The binder, a nanobody, covers a mostly helical surface on a helix-turn-helix transcriptional regulator from Bacillaceae, where nonpolar side chains lie among charged ones. All structures and outcomes here come from computation, not from measurements of affinity.

Target sequence: MVHYEPSSFHLIREIKRMMTEKEYYFLLRRKKKITHIEIAKHIGCSQSLISRYERGNSDMSKIKIEKYRSYIDQK

Starting nanobody: QVQLQESGGGLEQPGGSLRLSCATSGVDFDDYFLGWYRQAPGKQRELVATFFSGFSPRYADFVEGRFTISRDNAKNTVYLQMNGLRPEDTAVYYCHALEIDVLAGTYEEYWGQGTQVTVSS

Predicted starting complex, target first:
């Protein structure tokens, strides 16, 4: 009988080691179908700032980054 | 349905160049890691290069700056530009797509059929 578990846990840790935090949250945001407009509204910034932050073309304050990540995690 | 089709392999001399292409269908470049693996006779399949969305590509150490992965979103095509070819680069090169569901903690892998690259003196 095939069991379905241990490799999934191991793979997630390996994937997180391979992925940057930006890549992880970019993918998680897309999986949850959260738009840049939605996050920008939550944080109180422009959607273009979110887009540029994700692409590495601009930075955000530590507080905005924490709000961005927290919003995606909780949704 | 994810489909990957490689082309561009062939025979080259040491120091030569080849450009591999991978036509993709059923793939959104923002949701998949896309890249190239290779397998030489008697060896395990190994990563050559991969990228995810617009983030910086990753390369295996043996590439040593000789290969460049790129893409054309309009053509749904991934490329591997191989320069400075060496006999040890002789292998079947496979296009690879990795779909990660970070919510479920699962993944799916997709492979092309491979294209042979042979570098001989």
């Amino acid at each position: 009988m095939v069991h379905y578990e241990p490799s999934s846990f191991h793979l997630i840790r390996e994937i997180k080691r391979m992925m940057t935090e930006k890549e992880y949250y970019f993918l998680l945001r897309r999986k949850k179908k959260i738009t840049h407009i939605e996050i920008a509204k939550h944080i109180g910034c422009s959607q273009s700032l979110i887009s540029r932050y994700e692409r590495g073309n601009s930075d955000m304050s530590k507080i905005k980054i924490e709000k961005y990540r927290s919003y995606i995690d909780q949704k | 349905q994810v489909q990957l089709q490689e082309s561009g392999g062939g025979l080259e001399q040491p120091g030569g160049s080849l450009r591999l292409s991978c036509a993709t269908s059923g793939v959104d470049f923002d949701d998949y890691f896309l890249g190239w693996y290779r397998q030489a006779p008697g060896k395990q399949r190994e990563l050559v290069a991969t990228f995810f969305s617009g983030f910086s590509p990753r390369y295996a150490d043996f590439v040593e700056g000789r290969f460049t992965i790129s893409r054309d979103n309009a053509k749904n095509t991934v490329y591997l530009q191989m320069n400075g070819l060496r006999p040890e680069d002789t292998a079947v090169y496979y296009c690879h797509a990795l779909e990660i569901d970070v919510l479920a903690g699962t993944y799916e892998e997709y492979w092309g059929q491979g294209t042979q690259v042979t570098v001989s003196s």

Residues are numbered sequentially along each chain, and substitutions always refer to the binder. Initially, CDR1 aspartates pair with target Arg30, CDR2 lies against target Glu23 and Phe26, and CDR3 covers a nonpolar patch around target Leu27. Each round is compared with the parent sequence, the best design up to that point.

## Round 1: positions 52 and 54

Phe52Leu and Gly54Asp in CDR2 are predicted to strengthen binding. Leucine keeps the phenylalanine's contacts with target Glu23 and Leu27 but loses Phe26. Where glycine only grazed target Arg55, aspartate forms a salt bridge. That pairing plausibly helps, although neither substitution is tested alone. Both enter the parent sequence.

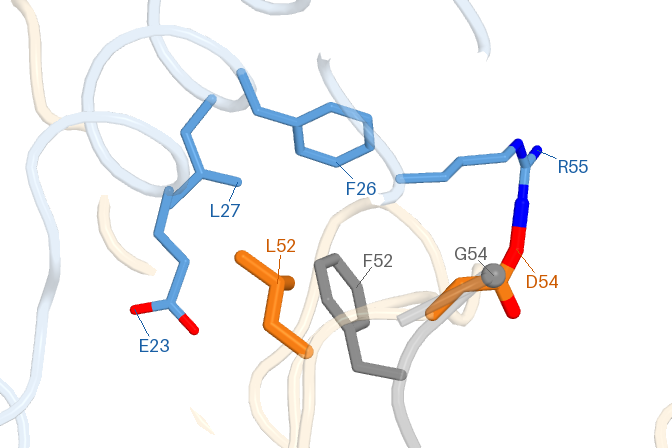
Phe52Leu and Gly54Asp near target Glu23, Phe26, Leu27 and Arg55, with old side chains gray, new ones orange and target residues blue. Dashes in these pictures mark polar contacts in a single prediction; a bond that most other predictions lack is treated as absent in the text.

## Round 2: positions 52, 55, 58 and 107

With Leu52Asp, Phe55Tyr, Arg58Glu and Tyr107Leu, predicted binding is far weaker. No reliable pose emerges. In the parent sequence, Leu52 touches target Glu23 and Arg58 forms a salt bridge with it, so acids at both positions could repel it. The set is discarded.

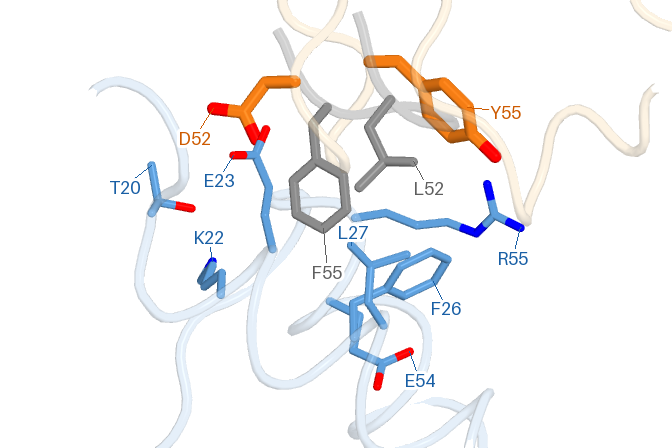
Leu52Asp and Phe55Tyr, overlaid on the earlier pose, near target Lys22, Glu23, Phe26 and Leu27.

## Round 3: positions 50 and 58

Thr50Glu and Arg58Ser are expected to reduce affinity greatly, and are dropped. The binder's placement becomes uncertain. Thr50 had no steady contact, but serine cannot replace Arg58's salt bridge to target Glu23 and is probably too short for its hydrogen bond to the Met18 backbone. The added acid may also contribute.

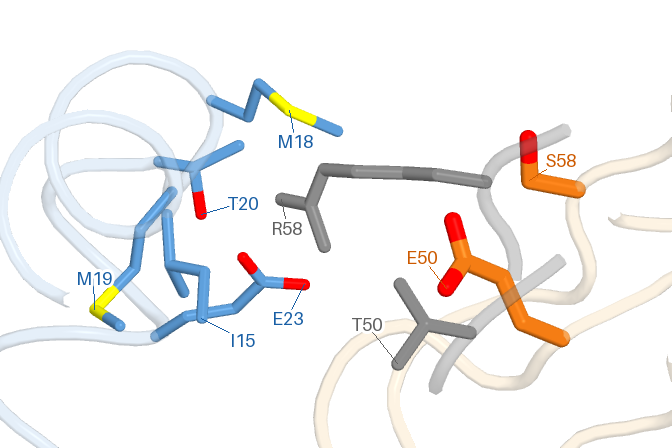
Arg58Ser and Thr50Glu beside target Met18, Met19 and Glu23.

## Round 4: positions 33 and 102

Phe33Arg in CDR1 and Val102Ile in CDR3 are predicted to destabilize the complex. Arg33 gains a salt bridge to target Glu23 and a hydrogen bond to the Ile15 backbone, but both substituted positions lose target Met19, and the pose shifts. The polar gains may not repay the lost nonpolar contact. Neither is kept.

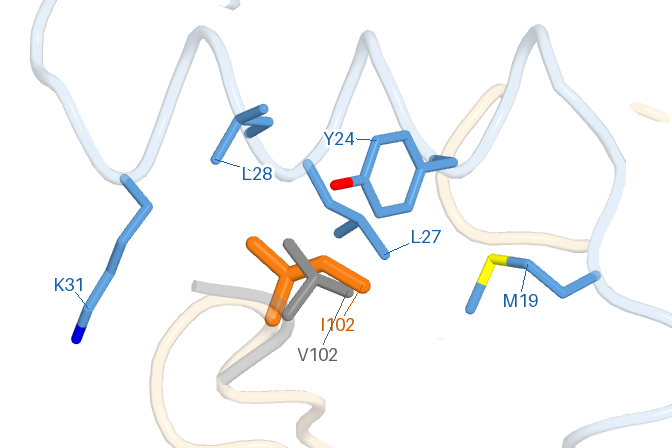
Val102Ile among target Met19, Tyr24, Leu27 and Leu28.

## Round 5: positions 52 and 109

After Leu52Ile and Glu109Arg, predicted binding is essentially unchanged. Isoleucine meets target Glu23 and Leu27 as leucine did, consistent with their similar size and chemistry. Arg109 only brushes target Met18. Although the pose shifts and binder Tyr107 gains a hydrogen bond to target Glu14, the parent sequence stands.

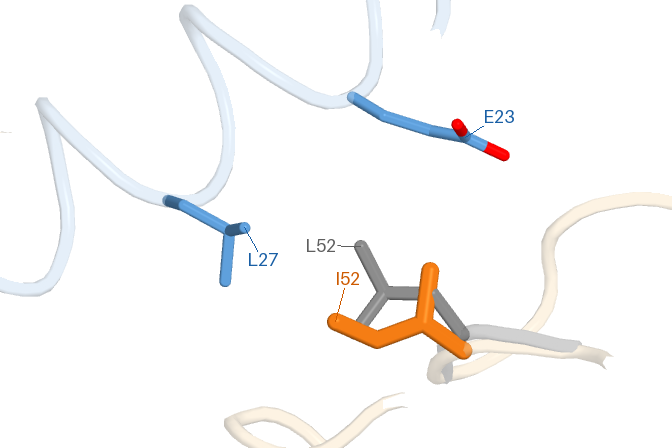
Leu52Ile near target Glu23 and Leu27, with the old binder superimposed on the new pose.

## Round 6: positions 55 and 100

Phe55Val and Ile100Val leave predicted binding about the same and are not adopted. Val55 keeps target Lys22 and Phe26 but loses Glu23 and Glu54, while Val100 retains target Ile15 and Met19 and adds Leu27. The binder shifts, gaining a backbone hydrogen bond to target Arg55 and losing Asp28's salt bridge to target Arg30. Together, these smaller nonpolar residues appear tolerable.

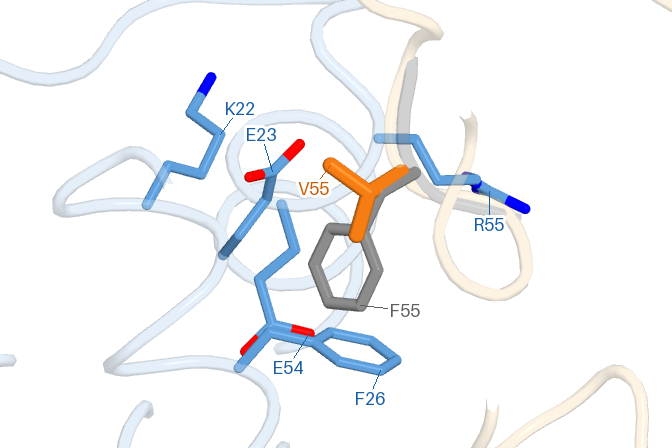
Phe55Val near target Lys22, Glu23 and Phe26, with the old binder superimposed on the new pose.

## Round 7: position 50

Thr50Val in CDR2 is expected to enhance affinity, and it joins the parent sequence. Threonine had no steady contact, whereas valine lightly touches target Met18, which binder Leu47 now also meets. Exchanging a hydroxyl for a methyl group may suit the neighboring methionine, though the direct contact is too slight to explain much.

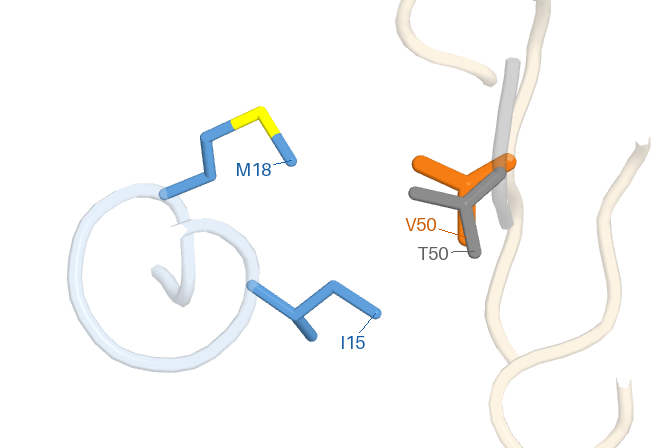
Thr50Val beside target Ile15 and Met18.

## Round 8: position 55

Phe55Asn is predicted to weaken binding sharply and is set aside. The ring lay against target Lys22, Glu23, Phe26 and Glu54, but asparagine contacts only Arg55. Since valine was tolerated in round 6, albeit with a second substitution, nonpolar character seems more important here than aromaticity.

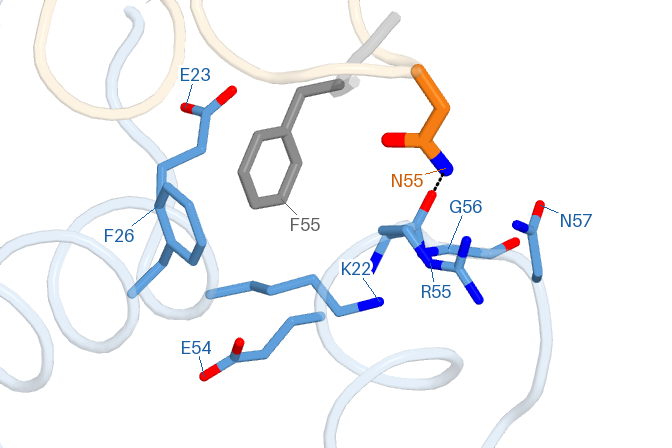
Phe55Asn near target Lys22, Glu23, Phe26, Glu54 and Arg55.

## Round 9: position 100

Predicted binding is greatly reduced by Ile100Gln, and no dependable pose remains. Isoleucine rested against target Lys16 and Met19. A polar amide is probably a poor partner for methionine and the hydrocarbon stem of lysine, whereas valine preserved the nonpolar character. Ile100 stays.

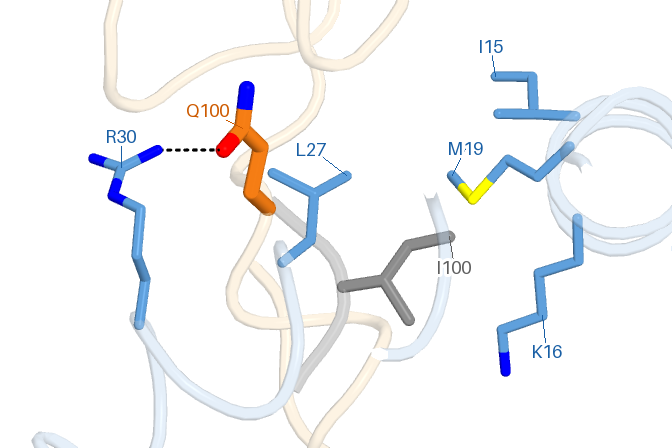
Ile100Gln near target Ile15, Lys16 and Met19.

## Round 10: positions 29, 33, 99 and 108

With Phe29Leu, Phe33Tyr, Glu99Arg and Glu108Thr, predicted binding is stronger, and all four are carried forward. Tyr33 keeps the ring's contacts with target Ile15 and Met19, gives up Leu27 and hydrogen bonds to Glu23. Binder Leu52 also reaches target Phe26. The other substituted positions make no steady contact before or after. Tyrosine is therefore the likeliest contributor, but indirect effects cannot be excluded.

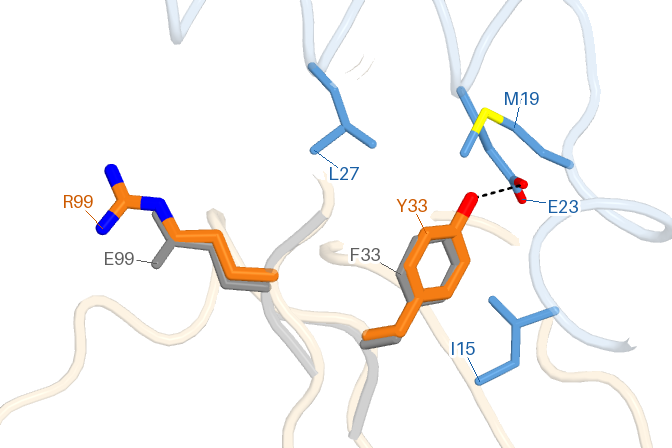
Phe33Tyr and Glu99Arg with target Ile15, Met19, Glu23 and Leu27.

## Round 11: positions 31, 52, 98 and 105

Asp31Arg, Leu52Phe, Leu98Phe and Gly105Asn are predicted to destabilize the complex severely. Both Asp31 and Asp28 lose their salt bridges to target Arg30, and Phe52 loses target Glu23. In CDR3, position 98 still meets target Ile12 and Ile15, and position 105 still hydrogen bonds to Lys16. The charge reversal is the leading suspect, and the set is rejected.

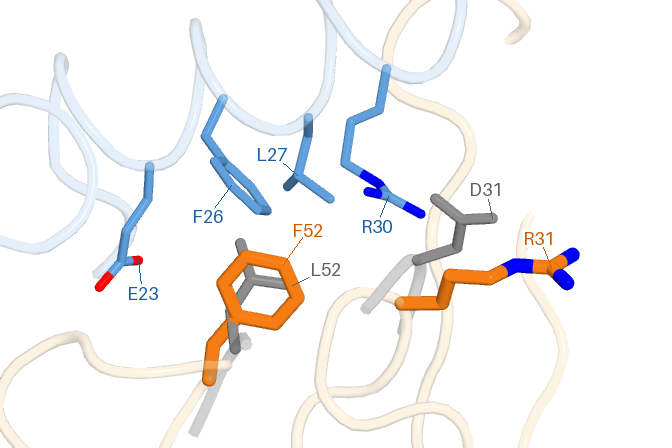
Leu52Phe and Asp31Arg near target Glu23, Phe26, Leu27 and Arg30.

## Round 12: position 103

Leu103Arg in CDR3 makes little difference to predicted binding. Leucine contacted target Lys31. Arginine instead lies against Leu28 and forms a salt bridge with Asp73, but approaches the like charge of Lys32. These effects may cancel, and the parent sequence keeps leucine.

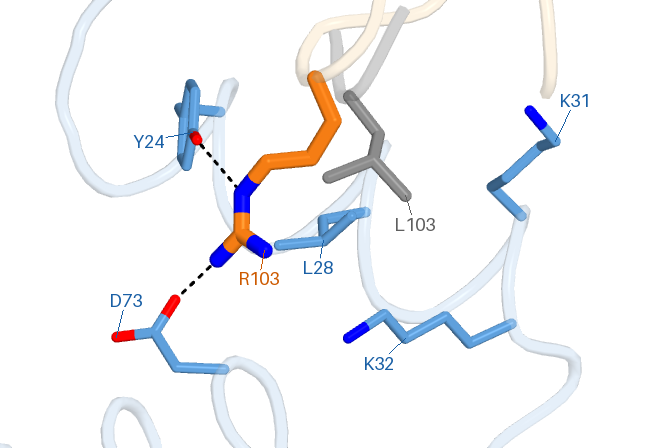
Leu103Arg among target Leu28, Lys31, Lys32 and Asp73.

## Round 13: positions 30, 31, 52 and 54

Asp30Ser, Asp31Lys, Leu52Val and Asp54Gln are expected to reduce affinity markedly. The binder cannot be placed with confidence. The set removes the acids paired with target Arg30 and Arg55 and shortens the side chain facing target Phe26 and Leu27. Lost charge complementarity is a plausible cause, and none is retained.

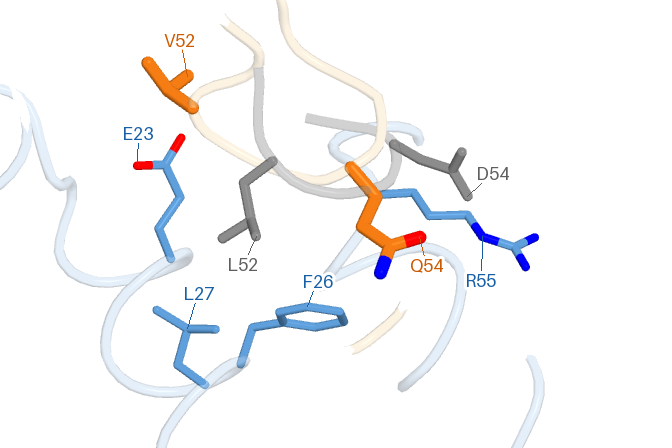
Leu52Val and Asp54Gln, overlaid on the earlier pose, near target Glu23, Phe26, Leu27 and Arg55.

## Round 14: positions 58 and 102

For Arg58Val with Val102Arg, predicted binding is much weaker, and the pose is unresolved. Val58 cannot supply the salt bridge to target Glu23, while Arg102 brings charge to a position that faced target Met19, Tyr24, Leu27 and Leu28. Either could be responsible, and both are dropped.

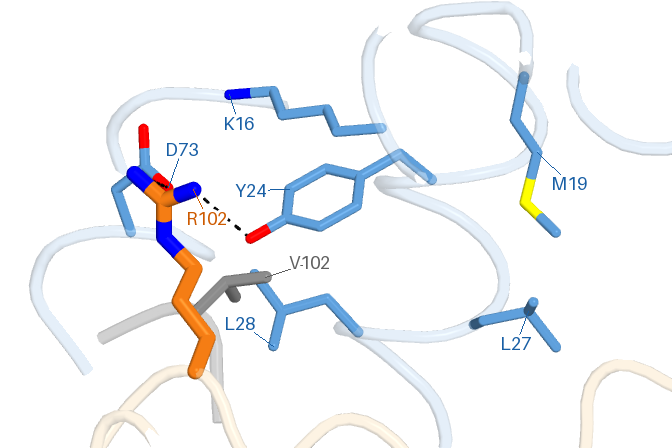
Val102Arg near target Met19, Tyr24, Leu27 and Leu28.

## Round 15: positions 31, 52, 53 and 100

Asp31Tyr, Leu52Met, Ser53Val and Ile100Glu are predicted to weaken binding greatly and are not kept. No trustworthy pose results. Tyrosine removes a charge partner of target Arg30, and glutamate puts a polar group beside target Met19, echoing round 9. The effects at positions 52 and 53, which both contacted target Phe26, cannot be separated out.

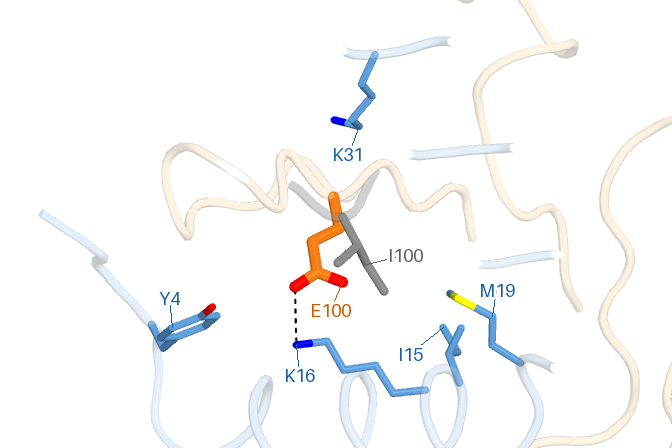
Ile100Glu near target Ile15, Lys16 and Met19.

## Round 16: position 107

Predicted binding is reduced by Tyr107Lys in CDR3. Tyrosine lay against target Ile12, whereas lysine merely skims Leu11. The pose shifts, and binder Tyr33, Tyr37 and Arg58 lose packing contacts. A broad ring probably covers this nonpolar patch better than a flexible, charged chain, and tyrosine stays.

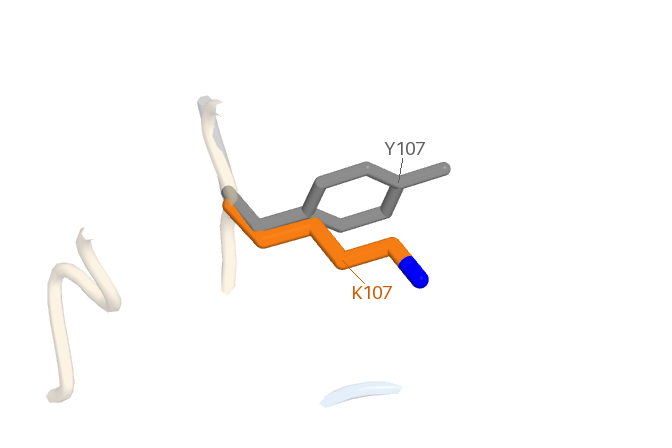
Tyr107Lys, with the old binder superimposed on the new pose and no target residue near enough to draw.

## Round 17: positions 54, 55, 58 and 109

With Asp54Ser, Phe55Leu, Arg58Glu and Glu109Phe, predicted binding is far weaker. The salt bridges to target Arg55 and Glu23 disappear, and Leu55 loses target Lys22, Phe26 and Glu54. Phe109 trades a hydrogen bond to target Ser8 for packing against Ser8 and Ile12. The CDR2 losses probably dominate, and the parent sequence is retained.

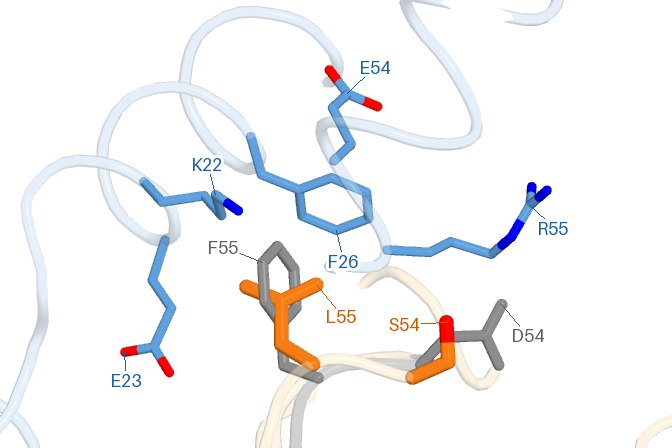
Phe55Leu and Asp54Ser near target Lys22, Glu23, Phe26 and Arg55.

## Round 18: position 102

Val102Pro leaves predicted binding virtually unchanged and is not adopted. Proline loses target Met19 but keeps Tyr24, Leu27 and Leu28, suggesting that another compact nonpolar residue can serve here.

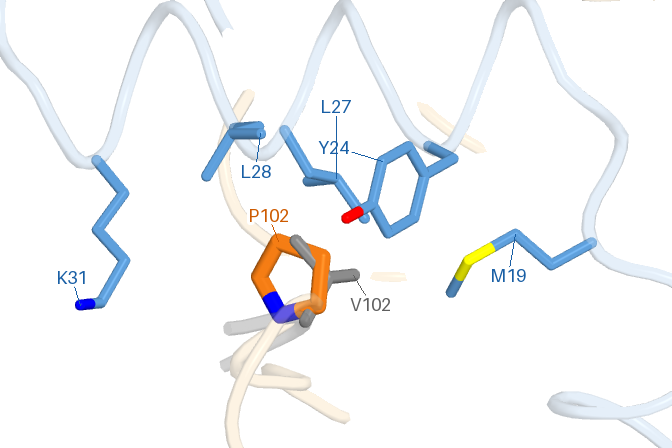
Val102Pro among target Met19, Tyr24, Leu27 and Leu28.

## The resulting design

The best design is that of round 10, carrying Phe29Leu, Phe33Tyr, Thr50Val, Phe52Leu, Gly54Asp, Glu99Arg and Glu108Thr. Its predicted binding is far stronger than the starting nanobody's, and its interface is modelled with confidence.

Final sequence: QVQLQESGGGLEQPGGSLRLSCATSGVDLDDYYLGWYRQAPGKQRELVAVFLSDFSPRYADFVEGRFTISRDNAKNTVYLQMNGLRPEDTAVYYCHALRIDVLAGTYTEYWGQGTQVTVSS

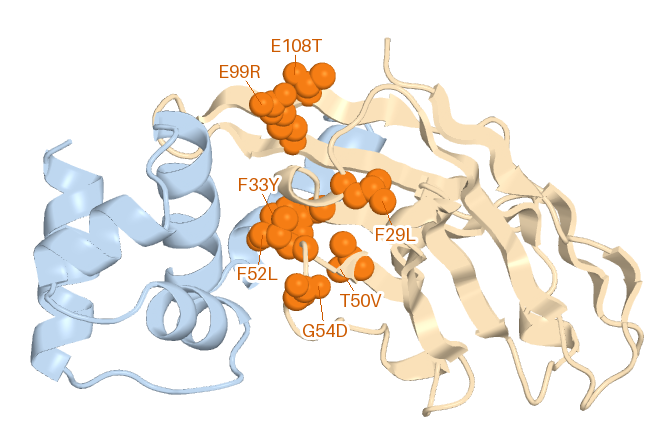
The final complex, with the target pale blue, the binder pale orange and side chains that differ from the start as orange spheres.

## What the target asks of a binder

The predictions favor nonpolar side chains over the target's hydrophobic surface: binder Phe55 against target Phe26, Ile100 against Met19, Val102 against Tyr24, Leu27 and Leu28, and Tyr107 against Ile12. Valine is preferred to threonine at binder position 50, and leucine or isoleucine suits position 52. Asparagine at 55, glutamine at 100 and lysine at 107 each weaken predicted binding on their own.

Around this surface, the predictions favor complementary polar groups: binder Asp28 and Asp31 for target Arg30, Asp54 for target Arg55, and Arg58 and Tyr33 for target Glu23. This evidence is less direct because it comes from contacts and combined substitutions. Still, every variant that replaces Asp31, Asp54 or Arg58 has much weaker predicted binding, so removing or reversing those charges is best avoided.